# Substitutions in a minibinder directed at a cyclin-dependent kinases regulatory subunit

The target was the cyclin-dependent kinases regulatory subunit from Alveolata: MPHYPDEIEYSEKYVDDRFEYRHVLLPKAVAKDMYKLTGAKRLLEEDEWRNLGVTQSRGWAHYEIHRPEPHILLFRRLLGTDPQTGKVPDAKVADAAAGAGRQ

The starting design was a 66-residue helical minibinder: SELEELLALLEAGGYEFAYREARAFVNFVERERREGRESRRKTRRLRRFAVSFLRYLLQRYRRAHQ

Co-folded model of the target and the binder:
């Protein structure tokens, strides 16, 4: 059965050569609120996951739904993102866009 | 291990970005196990989640490829 923590649980960050990632586990009650909002069928916008109680710096995007356990929110942002503004220097944006489009 | 097998399948399928993401996550799982910052129960749950996630990525990309 799925694991639901008692409080919102934040992973440490992990990285590849382009992004940093984090996953966030929602408690059962919060997951139910998310299901009412999206049916777990679309990604959450920043204001939506903040309204659910997820607290983290700027620039994070809910980028993928893990369907077996949608209450585990998958976040990423470009390496070099300023955590206070959520913005990236122009050179980093160009590199990320090029990499994302190649495959 | 099952994670390494799943990583190998992602790599062999040519799913480059999925592979890079999956590798980053597996490296994280190994780091958490090695450093012992989490309980053994949480580490086992994290590993199970990693297997589930890699299987999901593989299934999703195979369907999109077909």
């Amino acid at each position: 059965m799925p694991h639901y923590p008692d409080e919102i649980e934040y992973s440490e960050k992990y990285v590849d050569d382009r992004f940093e990632y984090r996953h966030v586990l929602l408690p059962k009650a919060v997951a139910k609120d998310m299901y009412k909002l999206t049916g777990a069928k679309r990604l959450l916008e920043e204001d939506e996951w903040r309204n659910l109680g997820v607290t983290q710096s700027r620039g994070w995007a809910h980028y993928e739904i893990h369907r077996p356990e949608p209450h585990i929110l998958l976040f990423r942002r470009l390496l070099g993102t300023d955590p206070q503004t959520g913005k990236v220097p122009d050179a980093k944006v160009a590199d990320a866009a090029a990499g994302a489009g190649r495959q | 291990s099952e994670l390494e097998e799943l990583l190998a399948l992602l790599e062999a399928g040519g799913y480059e970005f999925a592979y890079r993401e999956a590798r980053a996550f597996v490296n994280f799982v190994e780091r958490e196990r090695r450093e012992g910052r989490e309980s053994r129960r949480k580490t086992r749950r994290l590993r199970r989640f990693a297997v589930s996630f890699l299987r999901y990525l593989l299934q999703r990309y195979r369907r999109a490829h077909q």

The target site comprised a strand surface bearing Tyr21, His23, Ile72 and Leu74, flanked by loops. Binder helix 2 lay along the target loop from Ser11 to Asp17, and helix 3 along the one from Tyr63 to Glu69. All structures, and all judgements of whether binding rose, fell or held, were computed rather than measured. Each variant was compared with its parent, the best design up to that point, and substitutions always refer to the binder.

## 1. F28Y, F49A and Y56F

Three aromatic residues were replaced together. On helix 2, Phe28 had rested against target Ser11, Glu12, Tyr14 and His23. On helix 3, Phe49 had contacted target His23, His66 and Ile72, and Tyr56 had met target His66 and Arg67. The predictions marked this variant as probably a far worse binder. It could not be placed reliably on the target, and no single substitution could be blamed.

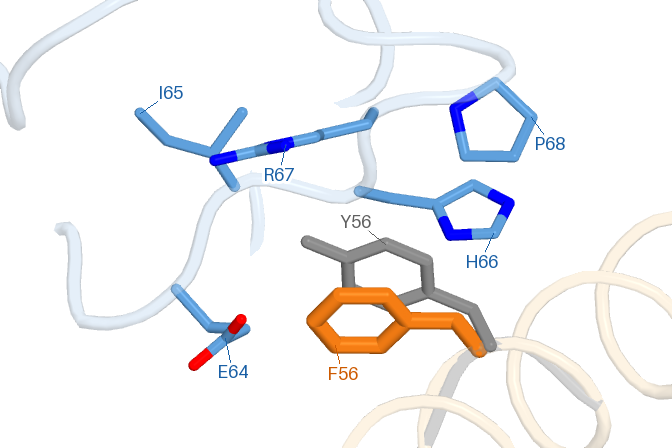
Y56F is overlaid on the parent's pose, with the old side chain gray, the new one orange and target Glu64 to Pro68 blue. Here and below, any dashes link polar atoms that lie close in one sampled model; only those that persist from model to model count as bonds in the text.

## 2. F17L, F28N and F49R

This variant exchanged Phe17, which grazed target Gly99 from helix 2, along with the more engaged Phe28 and Phe49. Incorporating these substitutions was predicted to reduce affinity greatly. Again no dependable pose emerged. Trading two interface rings for polar side chains may have removed too much packing surface.

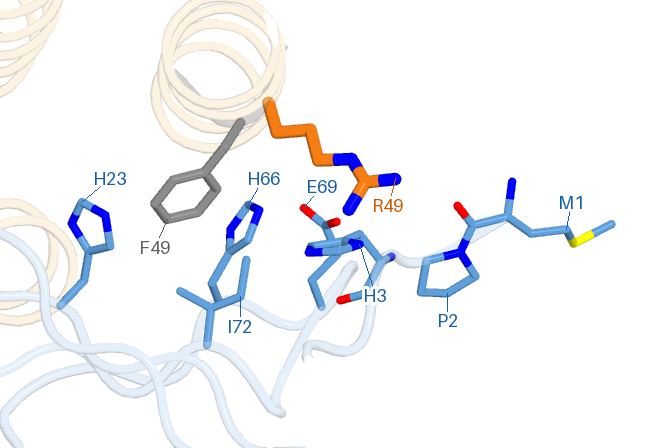
F49R is overlaid on the parent's pose near target His23, His66 and Ile72.

## 3. F17T

Here Phe17, with its glancing contact to target Gly99, was changed alone. In the model, the substitution seemed binding-neutral. Threonine made no persistent contact, suggesting that the ring had contributed little, and the starting design remained the parent.

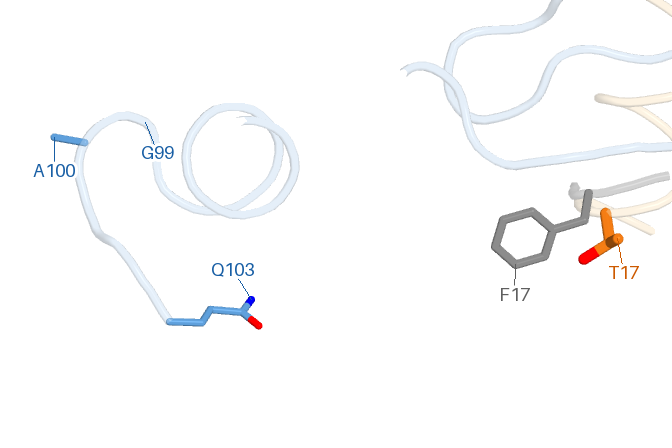
F17T is shown with target Gly99, Ala100 and Gln103.

## 4. F28Y

A hydroxyl was added to the ring that lay against target Ser11, Glu12, Tyr14 and His23. The result was computed to be a probable improvement and became the parent. Tyr28 kept those contacts and formed a hydrogen bond to the backbone of target Glu12, which likely anchored the ring to the loop at no cost in packing.

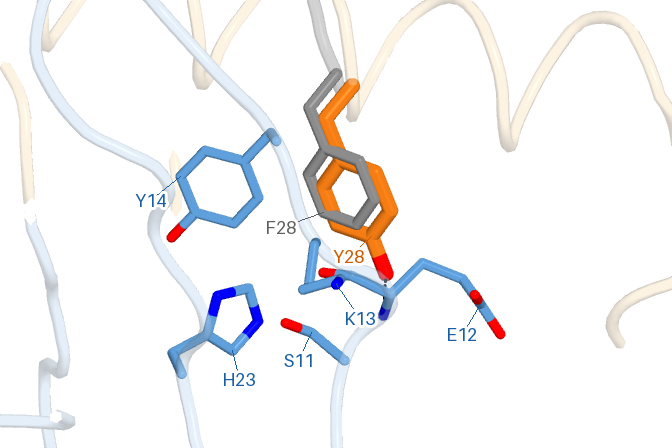
F28Y is shown with target Ser11 to Tyr14 and His23.

## 5. F53R

Phe53, on helix 3, had lain against target His66 and Leu74. Introducing arginine was expected to boost affinity, and it was carried forward. Arg53 retained both contacts and added a salt bridge to target Glu64, its long stem apparently standing in for the ring while its charged tip reached the acid.

There were costs elsewhere. Binder Tyr28 lost contact with target His23, binder Tyr56 lost hydrogen bonds to target Glu64 and the Ile65 backbone, and binder Glu21 now sat near the like charge of target Glu64.

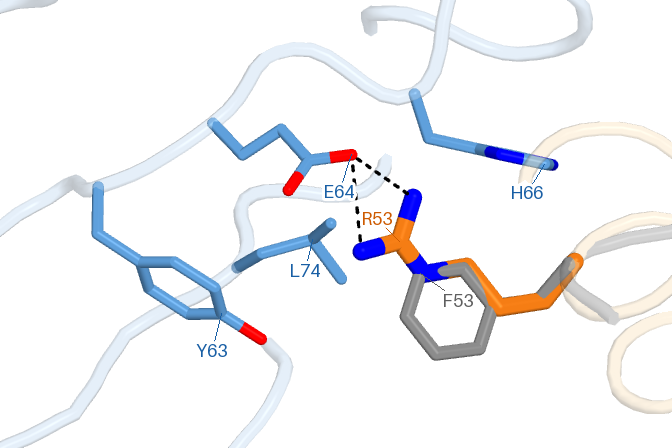
F53R is shown with target Tyr63, Glu64, His66 and Leu74.

## 6. F25L

Phe25, on helix 2, had touched target Tyr14 and His23. Leucine appeared to leave predicted binding unchanged, and the parent was kept. Leu25 reached only target Tyr14, and binder Ala24 lost target Asp16. New contacts may have compensated, since binder Arg45 paired with target Glu9 and binder Phe49 met target Leu74.

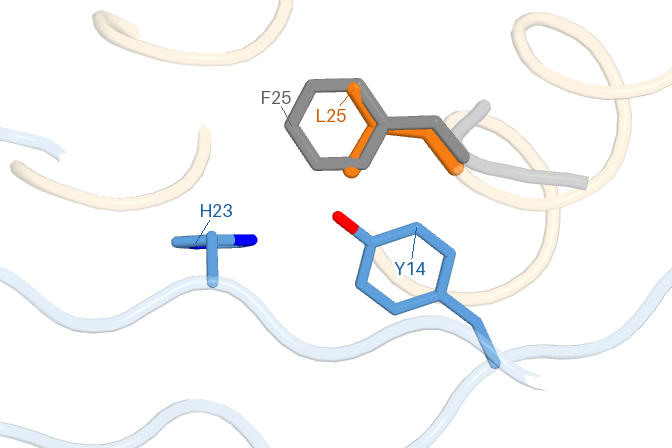
F25L is shown with target Tyr14 and His23.

## 7. R45Q, F49R and L57H

Along helix 3, Arg45 had packed against and hydrogen-bonded to target His3, Phe49 had covered target His23, His66 and Ile72, and Leu57 had skimmed target Glu64. By prediction, this was probably a much poorer binder.

Gln45 and His57 made only marginal contact, and Arg49 kept just target Ile72. Binder Arg53 left target Glu64 and His66 and hydrogen-bonded to target Tyr14. A new positive charge one turn away may have displaced it, although the substitutions were not separated.

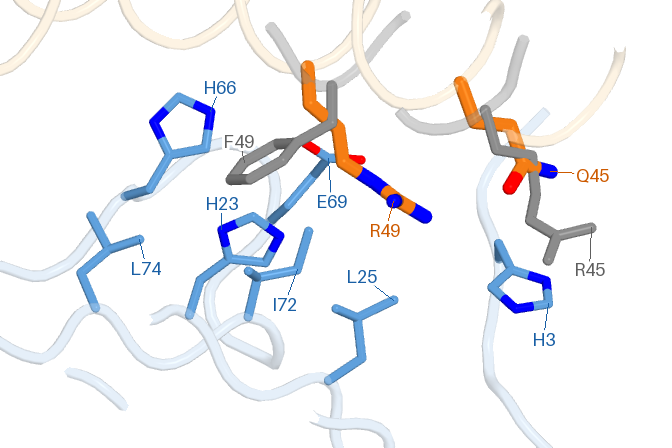
F49R and R45Q are shown near target His3, His23, His66 and Ile72.

## 8. F25Y

The ring contacting target Tyr14 and His23 received a hydroxyl. This was predicted to reduce affinity. Tyr25 kept the same partners, so the contacts did not explain the loss. One possibility was that the hydroxyl became partly buried without a hydrogen-bonding partner.

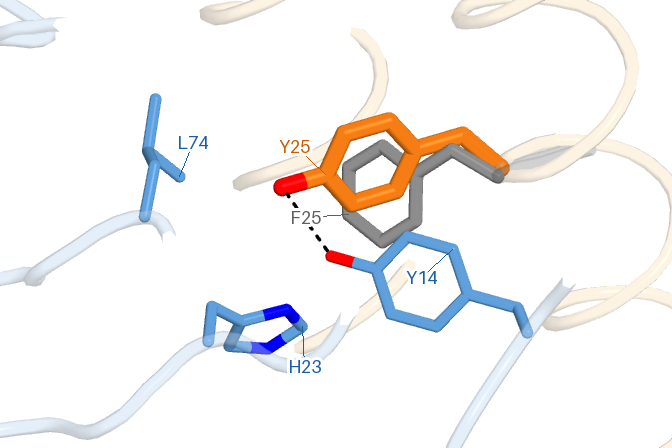
F25Y is shown with target Tyr14, His23 and Leu74.

## 9. E5R

Glu5, on helix 1, had made no lasting contact with the target. Reversing its charge seemed neutral for modelled binding. Arg5 was equally unengaged, as suited a position outside the interface.

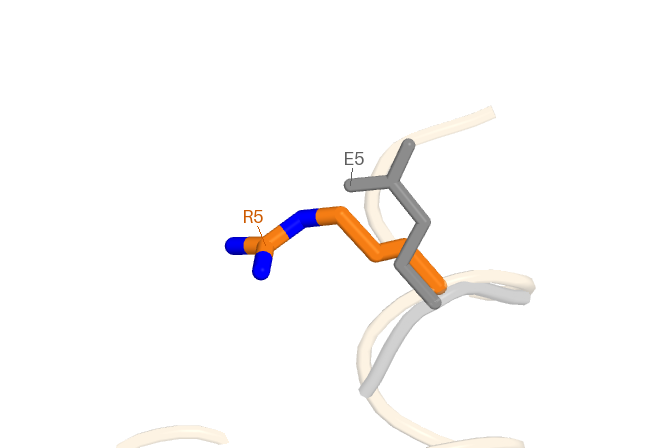
E5R is shown with no target residue near enough to draw.

## 10. A24Y

The small Ala24 of helix 2 had fitted against target Val15 and Asp16. The tyrosine variant was modelled as probably a worse binder. Tyr24 kept both contacts and binder Arg45 gained a salt bridge to target Glu9, but binder Phe25 lost target His23, and binder Arg31 lost its hydrogen bond to the target Lys13 backbone. The added bulk plausibly nudged the helix out of place.

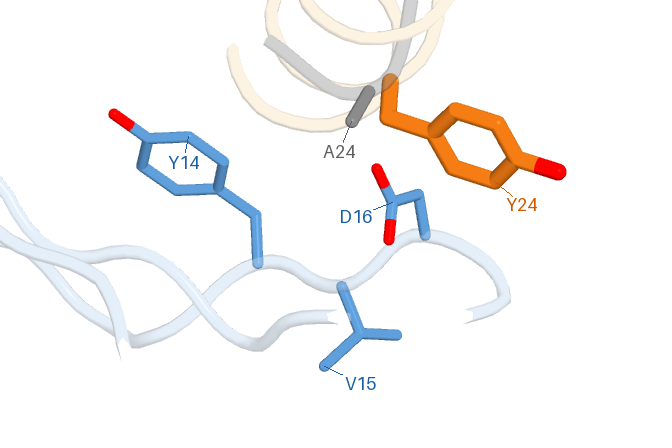
A24Y is shown with target Tyr14, Val15 and Asp16.

## 11. F17D, R53F and Y56F

In the parent, Phe17 touched target Arg18, Arg53 engaged target Glu64, His66 and Leu74, and Tyr56 lay along target His66 to Pro68. Together, the substitutions were expected to lower affinity sharply. The binder adopted a different pose, with its Asp17 free, its Phe53 on target His23 and Ile72, and its Phe56 on target Glu9 and Leu25. Losing the salt bridge at position 53 probably contributed, though its share was unknown.

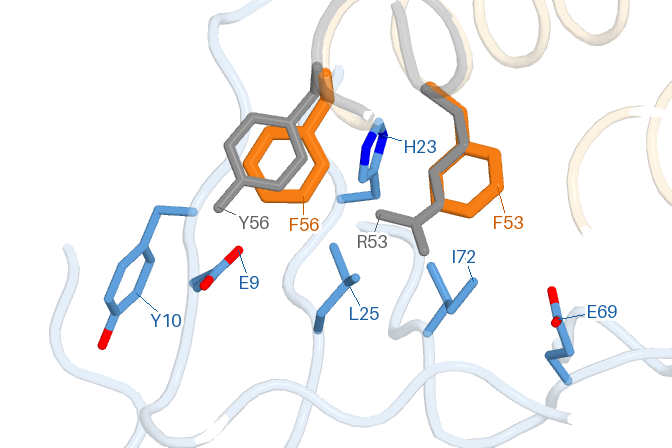
Y56F and R53F are shown near target Glu9, His23, Leu25 and Ile72, with the parent overlaid on the new pose.

## 12. R53V

Arg53 alone was replaced, at the position that bridged to target Glu64 and leaned on His66 and Leu74. Valine seemed to hurt computed binding severely. It touched only target His66, and binder Ser52 lost its hydrogen bond to target Glu69. The side chain apparently lacked both the reach and the charge that this position favored.

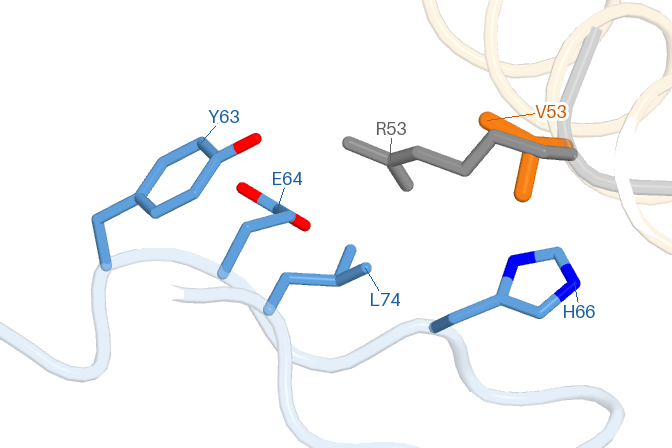
R53V is shown with target Tyr63, Glu64, His66 and Leu74.

## 13. F17E, F25L and E32L

On helix 2, Phe17 had contacted target Arg18, Phe25 had met target Tyr14 and His23, and Glu32 had brushed target Glu12. The predictions indicated a probably better binder, and all three substitutions passed into the new parent.

Glu17 formed a salt bridge with target Arg76, Leu25 kept target Tyr14, and Leu32 remained peripheral. Binder Ala24 gained target Tyr14 and Tyr21, while binder Arg31 paired with target Glu12. Removing an acid near that glutamate may have eased repulsion, but no substitution could be credited individually, and F25L alone had been neutral.

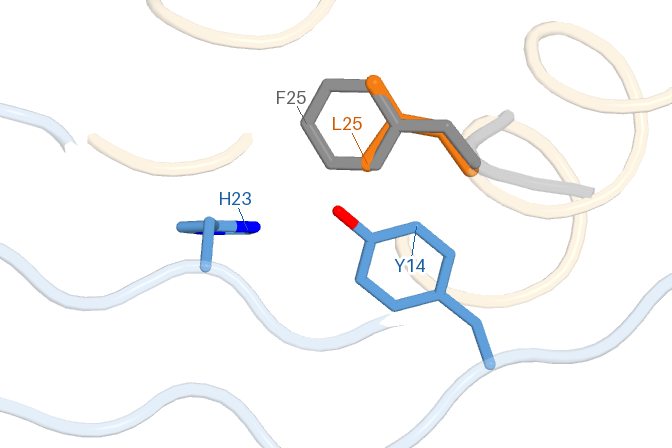
The F25L substitution is shown with target Tyr14 and His23.

## 14. R53I

Arg53 still joined target Glu64, His66 and Leu74 in this parent. Incorporating isoleucine was predicted to weaken affinity. Ile53 preserved the packing but not the salt bridge, which pointed to the value of the charge. Although binder Tyr28 regained target His23, binder Ala24 lost target Tyr14, binder Ser52 lost target Glu69, and binder Arg20 approached the like-charged target Arg18.

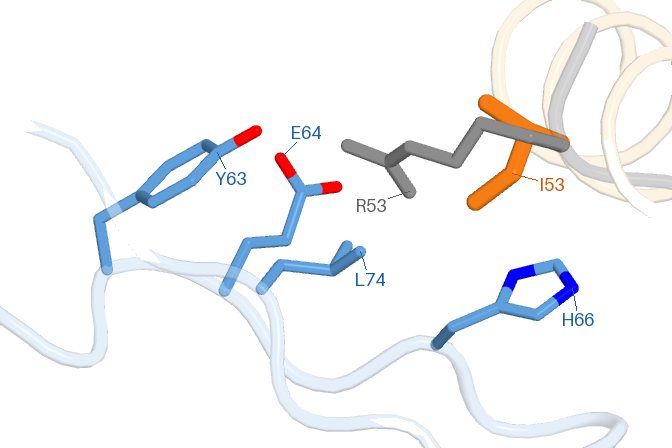
R53I is shown with target Tyr63, Glu64, His66 and Leu74.

## 15. F49Q

Phe49, set against target His23, His66 and Ile72, was now changed in isolation. Glutamine appeared binding-neutral in the calculations and was not adopted. It kept only target Ile72, so the ring seemed dispensable here, and its loss need not have explained the earlier combinations containing F49A or F49R.

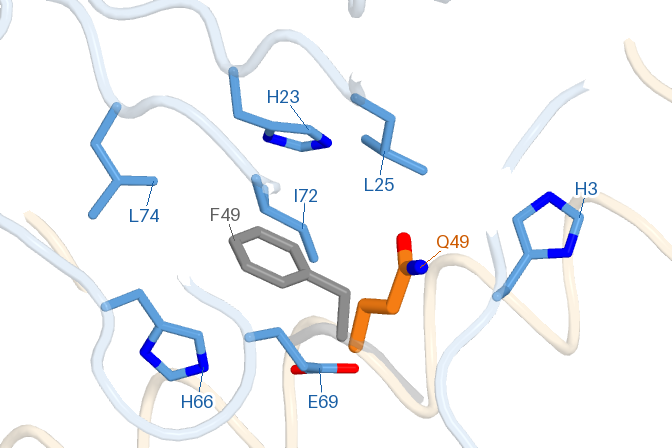
F49Q is shown near target His23, His66 and Ile72.

## 16. E17D

The acid paired with target Arg76 was shortened by one methylene. For predicted binding this was probably a neutral change, and glutamate was retained. Binder Asp17 had no stable target contact, suggesting that the salt bridge had been worth little.

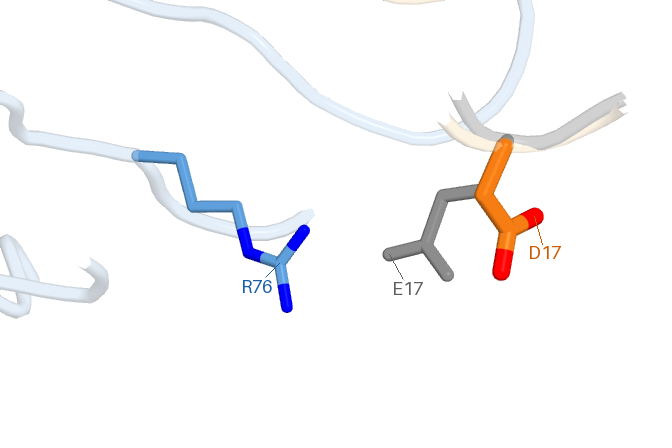
E17D is shown with target Arg76.

## 17. R31E, R45G and S52Y

Arg31 had engaged target Glu12 and the Lys13 backbone, Arg45 had held target His3, and Ser52 had hydrogen-bonded to target His66 and Glu69. Replacing all three was expected to reduce affinity greatly.

The pose changed. Tyr52 occupied the target patch formerly used by binder Tyr28, the Gly45 backbone hydrogen-bonded to target Tyr63, and Glu31 found no steady partner. Crowding at position 52, repulsion at 31 or a helix loosened by glycine could each have contributed.

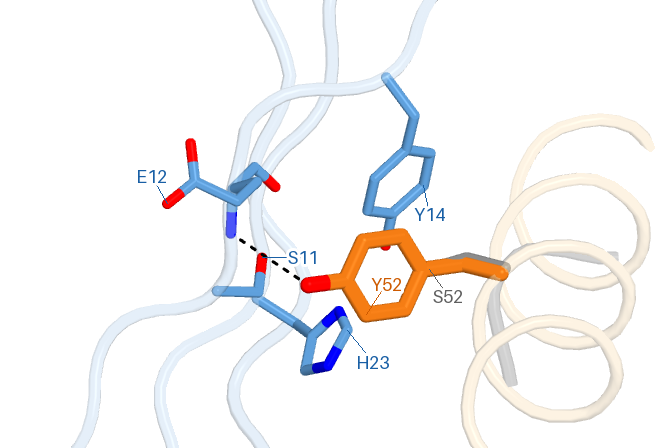
S52Y is shown with target Ser11, Glu12, Tyr14 and His23, with the parent overlaid on the new pose.

## 18. R31Y

Arg31, with its salt bridge to target Glu12 and hydrogen bond to the Lys13 backbone, was changed alone. Tyrosine seemed neither to help nor to hurt modelled binding, and the parent stood. Tyr31 scarcely reached target Glu12, and binder Ala24 lost target Tyr14. The arginine's polar contacts may have been too exposed to water to add much.

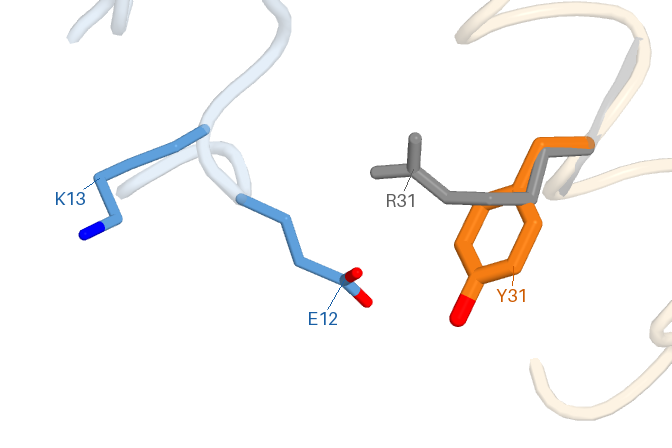
R31Y is shown with target Glu12 and Lys13.

## The preferred design and its interface

The best design carried F17E, F25L, F28Y, E32L and F53R: SELEELLALLEAGGYEEAYREARALVNYVERLRREGRESRRKTRRLRRFAVSRLRYLLQRYRRAHQ

It was predicted to bind far better than the starting design, and its interface was modelled with confidence.

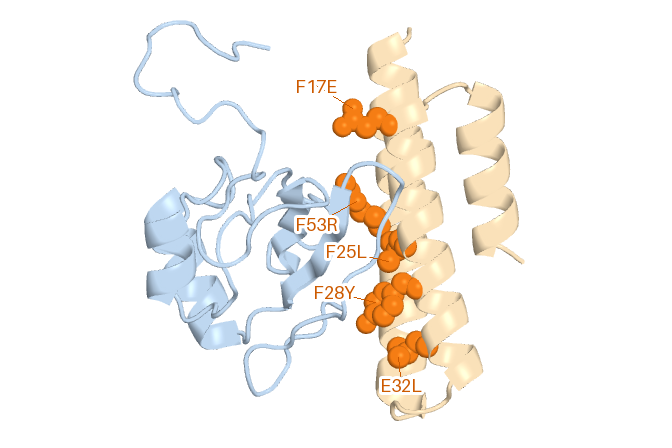
The final complex is shown with the target pale blue, the binder pale orange and the substituted side chains as orange spheres.

The predictions favored side chains that combined packing with a polar contact. The clearest were tyrosine at binder position 28, bonded to the target Glu12 backbone, and arginine at 53, lying across target His66 and Leu74 to reach Glu64. Position 24 favored the small alanine, and position 25 a nonpolar leucine or phenylalanine. Binder Arg20, Glu21, Arg45, Ser52, Tyr56 and Arg60 also lined the interface but were never tested singly, whereas positions 5, 17, 31 and 49 tolerated the single substitutions tried.

The predictions argued against bulk at 24, a hydroxyl on the ring at 25 and uncharged side chains at 53, especially the short valine. They also disfavored every tested combination that altered an interface residue on helix 3.